The target is a rubrerythrin from Rhodobacterales, a member of a family of iron-binding proteins built around a bundle of helices and linked to defense against oxidative stress. Its chain, as modelled here, has this sequence: MSQPDQTYLAKLLLYYEEEIEGEAYFEGLARRFPDPAQHKRLMLLAQVERHAAAGVAPLVAQYALSPRSVESLTASGHEQARRAPGTWAGLLDEMNRTYPAYLAAFEALEAMGPEADQPRLRFLTGHEVAALEYLALENTGDAQSYAPLERYLASAPVLA

The binder is a minibinder of 63 residues, and it begins as: PMREFIRLVDRLMEEGFEEQEASGSSSDASAESILALYRRLLEAAENGASEAELRKIIREFLQ

The two are predicted to dock like this:
Amino acid sequence: MSQPDQTYLAKLLLYYEEEIEGEAYFEGLARRFPDPAQHKRLMLLAQVERHAAAGVAPLVAQYALSPRSVESLTASGHEQARRAPGTWAGLLDEMNRTYPAYLAAFEALEAMGPEADQPRLRFLTGHEVAALEYLALENTGDAQSYAPLERYLASAPVLA
Amino acid sequence: PMREFIRLVDRLMEEGFEEQEASGSSSDASAESILALYRRLLEAAENGASEAELRKIIREFLQ
Repeated sequence: MSQPDQTYLAKLLLYYEEEIEGEAYFEGLARRFPDPAQHKRLMLLAQVERHAAAGVAPLVAQYALSPRSVESLTASGHEQARRAPGTWAGLLDEMNRTYPAYLAAFEALEAMGPEADQPRLRFLTGHEVAALEYLALENTGDAQSYAPLERYLASAPVLA
Repeated sequence: PMREFIRLVDRLMEEGFEEQEASGSSSDASAESILALYRRLLEAAENGASEAELRKIIREFLQ
């Protein structure tokens, strides 16, 4: 029985941890944006991060990987939220600049992963696709920009 | 914050592994130690480390 690529496992665990941090990050941001529409969108982004983490958690368990504690990751996410831009325009500008690179990173993880892991890895990539679809709609001022986030939350990994 | 530098760190890690392979060395690094390296590099980049400084960290890890 061959051993999985150690770089693949390292990146899988890194991204799993970053989803937990990301949930806390968006929850922390939501506290800084009292406008109801902005708050709703940030809370949906937080839920999307949690949903993605849940979708790959079985792989983390399967490989006996040891993530940092939820407490530590949550504290890290809240700290990042305190340092994030304080205006909606600034936040969107940051997200528009940085999120396309993350899509490529998740796709690269898929390319490293074994065939058996692909349904869950595609599900992980899907959360970034949903976030980019959200941003595209948000950038045009669409009142229903959050719809891609809700669709992702209603989805699950397509398993055999 | 760490998300901003993931592409840079990935590129530098790939270059480092390629250099190690070209020199005839191999690494038995565990996923845990590679993850710690990724975290260290991402944190350093966020704090303003240059590419040269990041490459040095990678080289020290690989040998």

Everything said here about structure or binding is computed, not measured in a laboratory.

The site lies mostly on the target's helices. One part is greasy, with A10, L13 and L14 beside Y15, Y102 and A105. Around it sit charged residues: acidic E17, E18, E21 and E49, and basic K11 and R68. In the starting model, helix 2 of the binder lays A31, I34 and L35 over the greasy part, while R39 forms a salt bridge with target E17. Helix 1 contributes I6, R7 and D10, the last paired with target K11. The loop before it brings R3 to target E49.

## Trial 1: P1F

The substitution P1F replaces a proline in the binder's first loop with phenylalanine. It is predicted to strengthen binding, and F1 enters the current lead. P1 makes only slight contact with target Q80, whereas F1 lies against E18, E21, G22, Y25 and Q80. Neighboring M2 also gains contact with Y15 and Y102, though R3 gives up its packing against Y102. The larger aromatic surface probably helps.

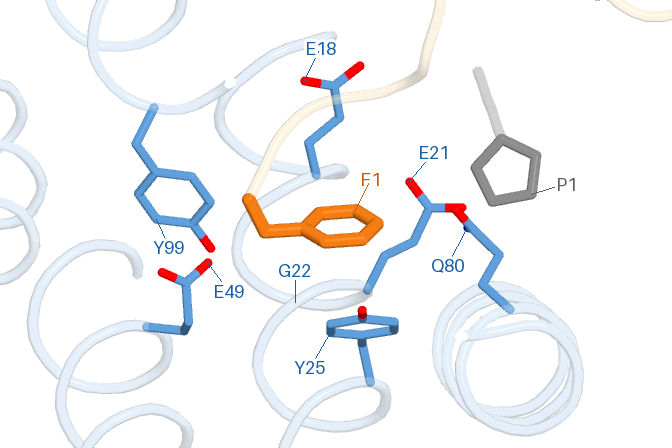
P1F, with the old side chain in gray, the new one in orange and target residues including E18, E21, G22 and Y25 in blue. Throughout, dashed lines are the polar contacts of just the one model drawn; the description keeps to bonds found in a majority of the models.

## Trial 2: I34L + L35Q

Two neighbors on helix 2 change together, I34L + L35Q. The pair is predicted to weaken binding greatly, so the current lead stands. I34 rests on target Q6 and A10, and L35 on A10, L13 and L14; the model finds no dependable placement for the variant. A polar glutamine facing leucines is a likely problem, but the trial cannot separate the two substitutions.

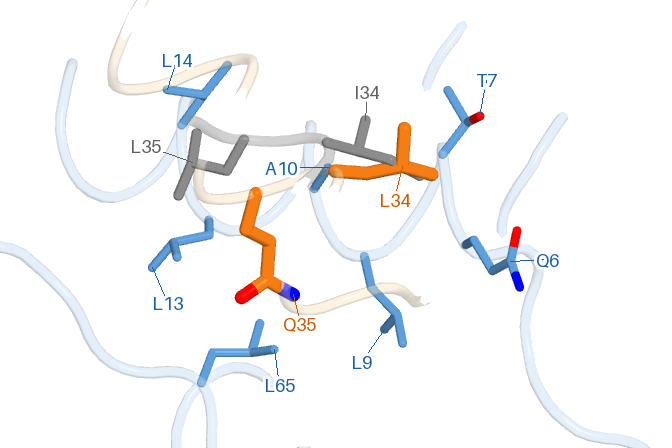
I34L and L35Q beside target residues Q6, A10, L13 and L14.

## Trial 3: A31K + I34V

Helix 2 changes again, now with A31K + I34V. This is computed to be strongly unfavorable, and the current lead is kept. A31 sits close to target Q6 and L9, and its backbone hydrogen-bonds to Q6. With the substitutions, no reliable arrangement emerges. Lysine's length and charge may not suit the space alanine fills, though I34V could share the blame.

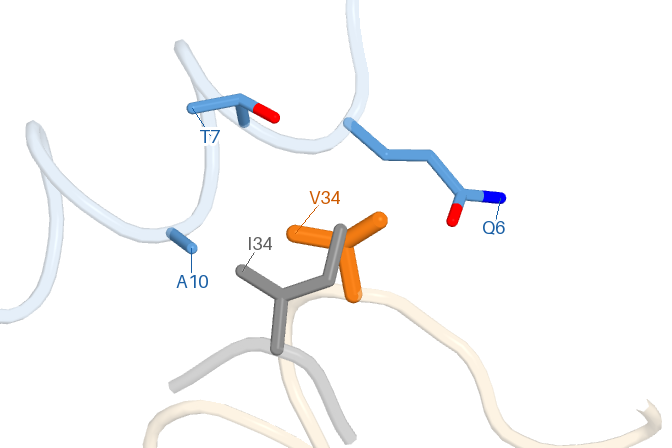
I34V beside target residues Q6, T7 and A10.

## Trial 4: A29L + L35E

The substitutions are A29L, in the loop before helix 2, and L35E. Together they are predicted to diminish binding severely, and neither is carried forward. A29 only grazes target Q6, while L35 is held among A10, L13 and L14. The variant has no well-defined pose. Placing a negative charge against those leucines is a plausible cause, but A29L is not tested alone.

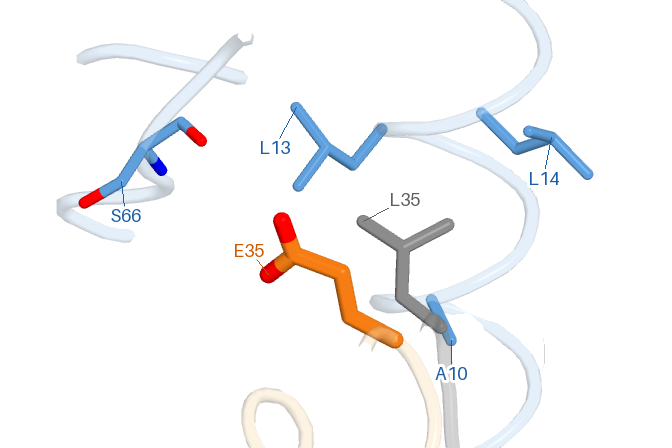
L35E beside target residues A10, L13, L14 and S66.

## Trial 5: I34S + L35M

Here the helix 2 pair becomes I34S + L35M. The result is computed to be far less favorable, leaving the current lead unchanged. The lead's I34 covers target Q6 and A10, and its L35 meets A10, L13 and L14; the variant's contacts cannot be read with confidence. Methionine remains greasy, so the small, polar serine may matter more, but that is only an inference.

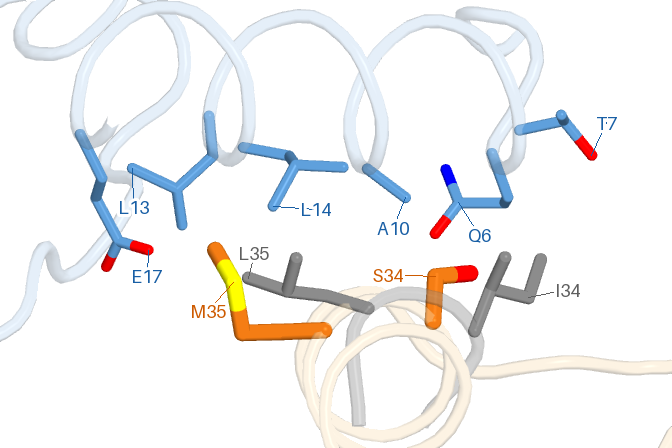
I34S and L35M, laid onto the earlier design's pose, near target residues Q6, A10, L13 and L14.

## Trial 6: F17I + A29L

This trial joins F17I, on helix 1, with A29L. It is predicted to weaken binding by a large margin, and the current lead remains. The contacts do not explain why: F17 only brushes target T7, A29 only brushes Q6, and the variant yields no trustworthy pose to compare.

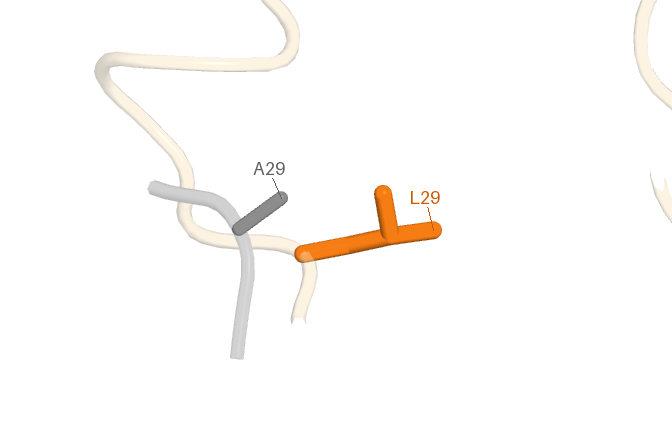
A29L, with no target residue close enough to be drawn.

## Trial 7: R39Q

A single substitution, R39Q, removes a positive charge from helix 2. It is computed to be highly unfavorable and is not kept. R39 forms a salt bridge with target E17 and lies against R68, despite the like charge there. Q39 has no securely modelled contacts. Glutamine is polar but uncharged, so losing the salt bridge is a reasonable explanation.

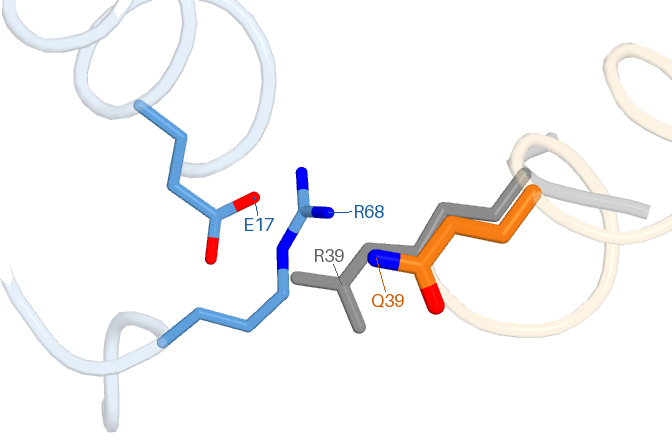
R39Q, laid onto the earlier design's pose, near target residues E17 and R68.

## Trial 8: R7V + D10V

Two charged residues of helix 1 become valines, R7V + D10V. The pair is predicted to boost binding, and both valines join F1 in the current lead. R7 packs against target A101 and A105, and D10 forms a salt bridge with K11; the valines touch this surface only lightly. Meanwhile, binder E14 takes up a salt bridge with K11, and the backbone of F1 gains a hydrogen bond to E128. That new pairing may compensate for the loss of D10, though the credit cannot be divided.

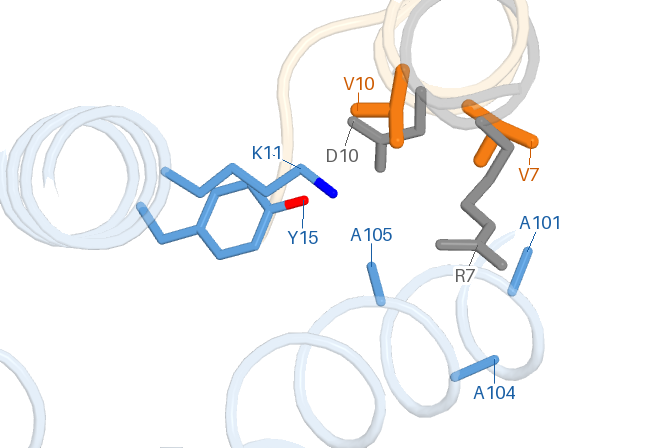
R7V and D10V near target residues K11, Y15, A101 and A105.

## Trial 9: F1N + A29Y

Both substitutions fall in loops: F1N + A29Y. They are predicted to weaken binding greatly, so F1 and A29 stay. F1 lies against target E18, E21, G22 and Y25, but N1 moves to E94 and hydrogen-bonds to Y102. The whole binder settles differently, and M2 loses its contacts with Y15 and Y102 even as R3 regains a salt bridge with E49. Y29, like A29, meets Q6 only slightly. Losing the aromatic ring probably matters, but A29Y clouds the case.

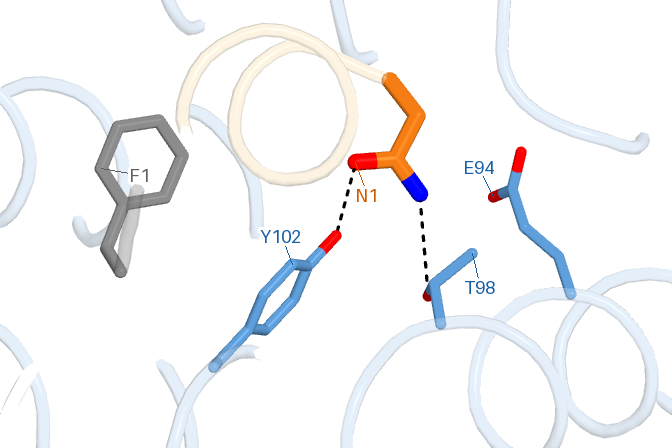
F1N, with the old binder laid onto the new pose, near target residues E94, T98 and Y102.

## Trial 10: A29T + R39D

The pair A29T + R39D reverses the charge at position 39. Binding is computed to be essentially unchanged, and the current lead is retained. R39 pairs with target E17 and sits near R68; D39 does the opposite, pairing with R68 and sitting near E17. T29 touches Q6 as lightly as A29 does. One salt bridge may stand in for the other, an exchange that uncharged Q39 cannot offer.

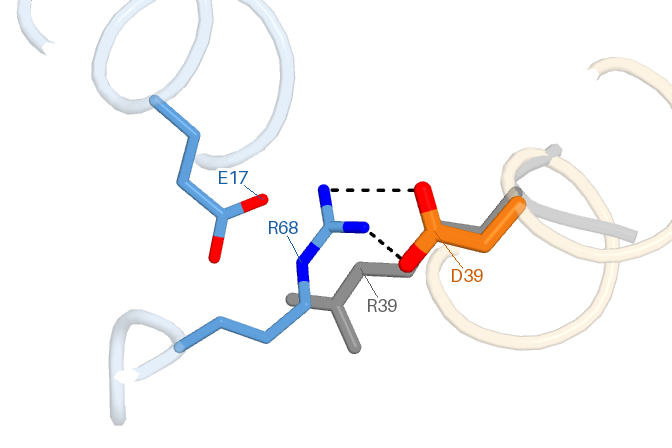
R39D between target residues E17 and R68.

## Trial 11: F17P + E46M

The substitutions are F17P on helix 1 and E46M on helix 2. The pair is predicted to diminish binding severely and is set aside. F17 only grazes target T7, and E46 has no lasting target contact, so little contact is at stake directly. Proline fits poorly within helices, which may disturb the binder itself, but E46M is not ruled out as a cause.

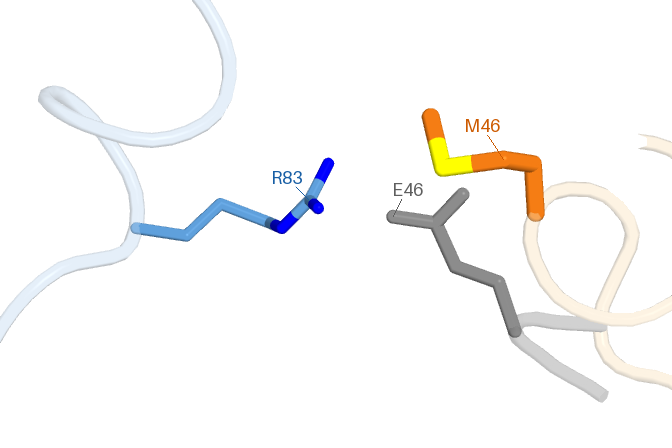
E46M, laid onto the earlier design's pose, near target residue R83.

## Trial 12: E14R

E14R turns a negative side chain on helix 1 into a positive one. It is computed to be strongly unfavorable, and E14 stays in the current lead. E14 forms a salt bridge with target K11, whereas R14 has no reliably placed contacts. Arginine would bring like charge toward K11, which is the simplest explanation for this single substitution.

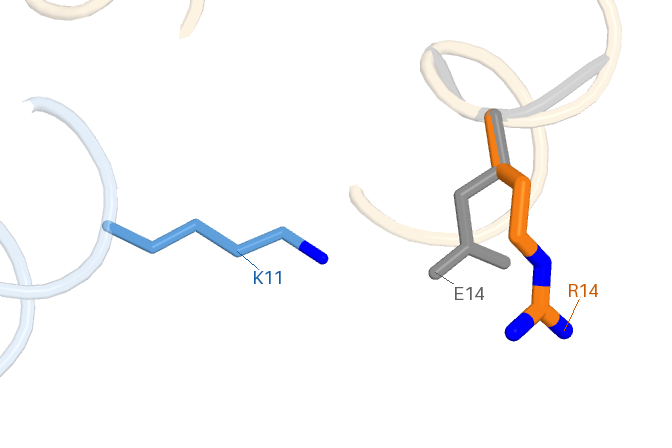
E14R, laid onto the earlier design's pose, near target residue K11.

## Trial 13: I6T + E46D

I6T on helix 1 comes with E46D on helix 2. Together they are predicted to strengthen binding, and both enter the current lead. I6 packs against target L14, Y15 and Y102; T6 instead hydrogen-bonds to E18 and rests against it. F1 gains contact with F26 and E49, and V7 with Y102. Position 46 has no steady target contact before or after. The hydrogen bond to E18 is a likely benefit, but I6T is not isolated.

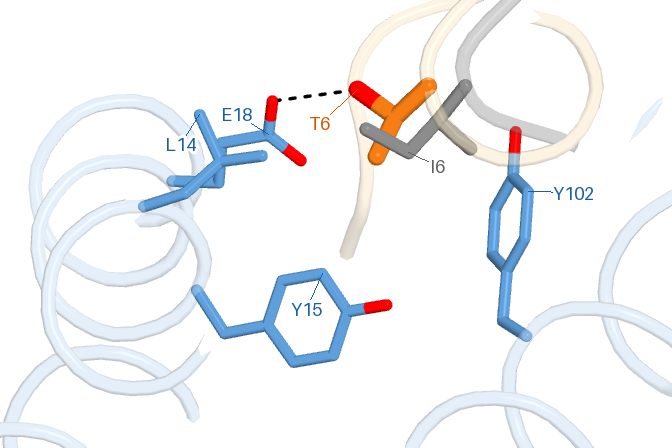
I6T near target residues L14, Y15, E18 and Y102.

## Trial 14: F1W + M2Q

The first two residues change together, F1W + M2Q. The effect is computed to be close to neutral, and the current lead is kept. W1 still covers target E21, G22, Y25 and F26, and its backbone keeps the hydrogen bonds of F1 to E49, H127 and E128. Q2 stays against Y15, Y102 and F106 but loses A105. Another large aromatic at position 1 plausibly does the same job.

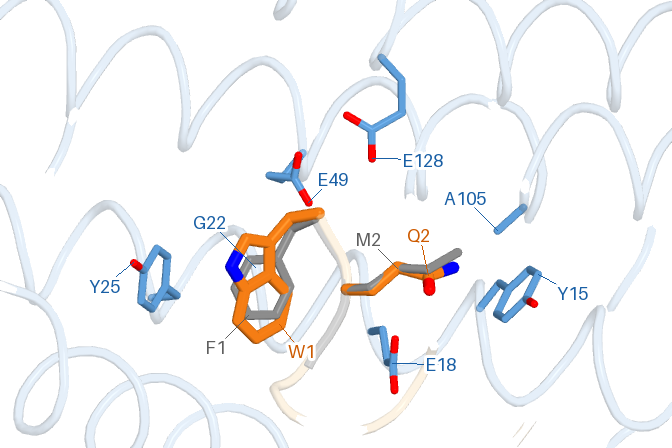
F1W and M2Q near target residues Y15, G22, Y25 and E49.

## Trial 15: M2L + R3S

The loop now carries M2L + R3S. Predicted binding barely moves, and neither substitution is adopted. L2 keeps most of M2's surroundings, including target Y15, Y102 and F106. R3 forms a salt bridge with E21; S3 replaces it with hydrogen bonds to E21 and Q80. These polar contacts may offset the lost charge pairing.

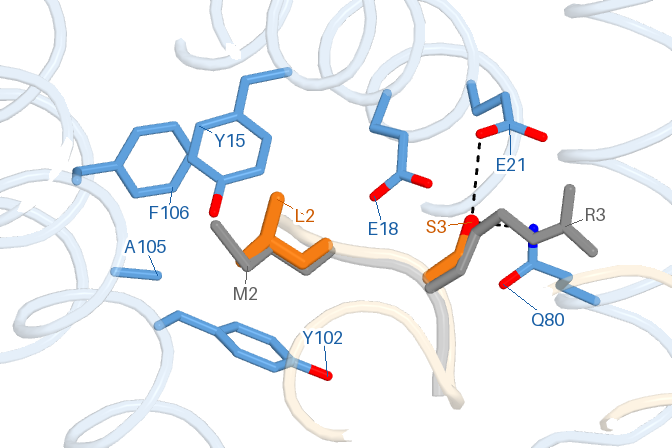
M2L and R3S near target residues Y15, E21, Q80 and Y102.

## Trial 16: M2L

M2L is tried alone. It is computed to leave binding about level, so M2 remains. L2 trades contact with target A105 for contact with E18, while keeping Y15, Y102, F106 and the backbone hydrogen bond to Y102. The two side chains are similarly greasy, which fits the small effect.

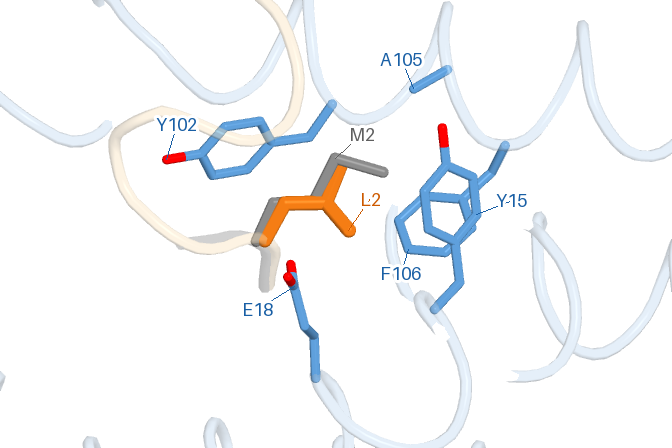
M2L near target residues Y15, E18, Y102 and A105.

## Trial 17: T6M + V10F

Two helix 1 positions receive bulkier side chains, T6M + V10F. The pair is predicted to weaken binding greatly, and the current lead holds. M6 gains contact with target L14 but gives up the hydrogen bond of T6 to E18. F10 presses more fully on K11 and Y15 than V10 does, while F1 loses F26. Added bulk may be poorly accommodated here, though the two substitutions cannot be told apart.

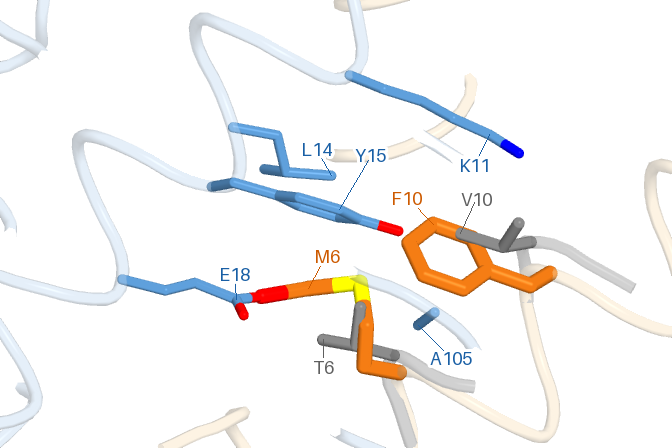
T6M and V10F near target residues K11, L14, Y15 and E18.

## Trial 18: E32Q + S50T

The substitutions E32Q + S50T fall at positions without steady target contact. They are computed to make little difference, and the current lead is unchanged. Q32 forms a hydrogen bond to the backbone of target S66, while T50 still makes no lasting contact. One added polar contact at the edge may simply count for little.

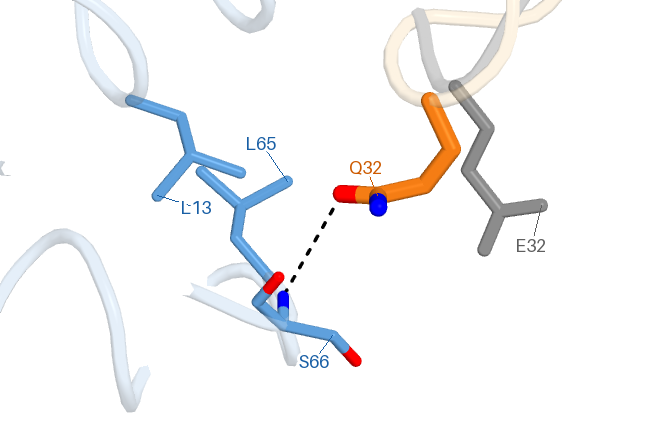
E32Q near target residues L13, L65 and S66.

## The final design

The overall best is the lead set by I6T + E46D, which also carries P1F and R7V + D10V. It is predicted to bind far more strongly than the starting design, with a confidently modelled interface. Its sequence is: FMREFTVLVVRLMEEGFEEQEASGSSSDASAESILALYRRLLEAADNGASEAELRKIIREFLQ

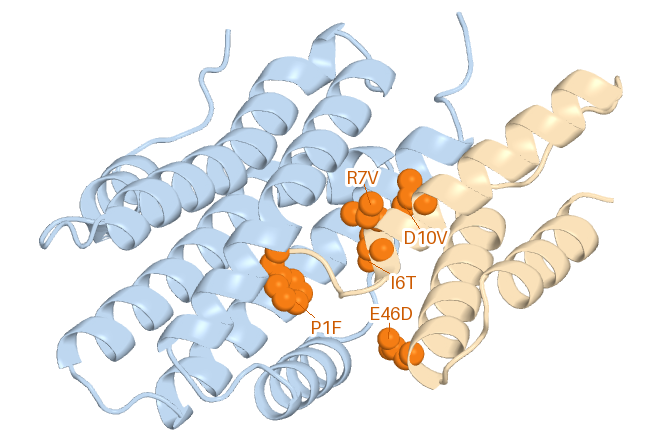
The whole complex, with the target in pale blue, the binder in pale orange and the side chains that differ from the start as orange spheres.

## What this target asks of a binder

The predictions favor a large aromatic at binder position 1, over target G22, Y25 and F26. Phenylalanine improves on proline, tryptophan is about as good in a pair, and asparagine appears only in a failing pair. Position 2 is more forgiving: leucine matches methionine.

On helix 2, the predictions favor keeping A31, I34 and L35 against target Q6, L9, A10, L13 and L14. Every change tried at these three positions fares far worse, always in a pair, so the share of each residue is unsettled. Polar or charged side chains facing the leucines look especially risky.

Charge should answer charge. An acid at position 14 suits target K11, and arginine there is strongly disfavored. Position 39 seems to need a charge that can pair with E17 or R68; neutral glutamine fails. At position 6, threonine near E18 looks better than isoleucine or methionine, and at positions 7 and 10 valines look better than the original charged pair, with the doubt that these substitutions were never tested singly.

Caution also extends to residues with little target contact. Both changes at F17 occur in failing pairs, so light contact alone does not make a position safe to alter.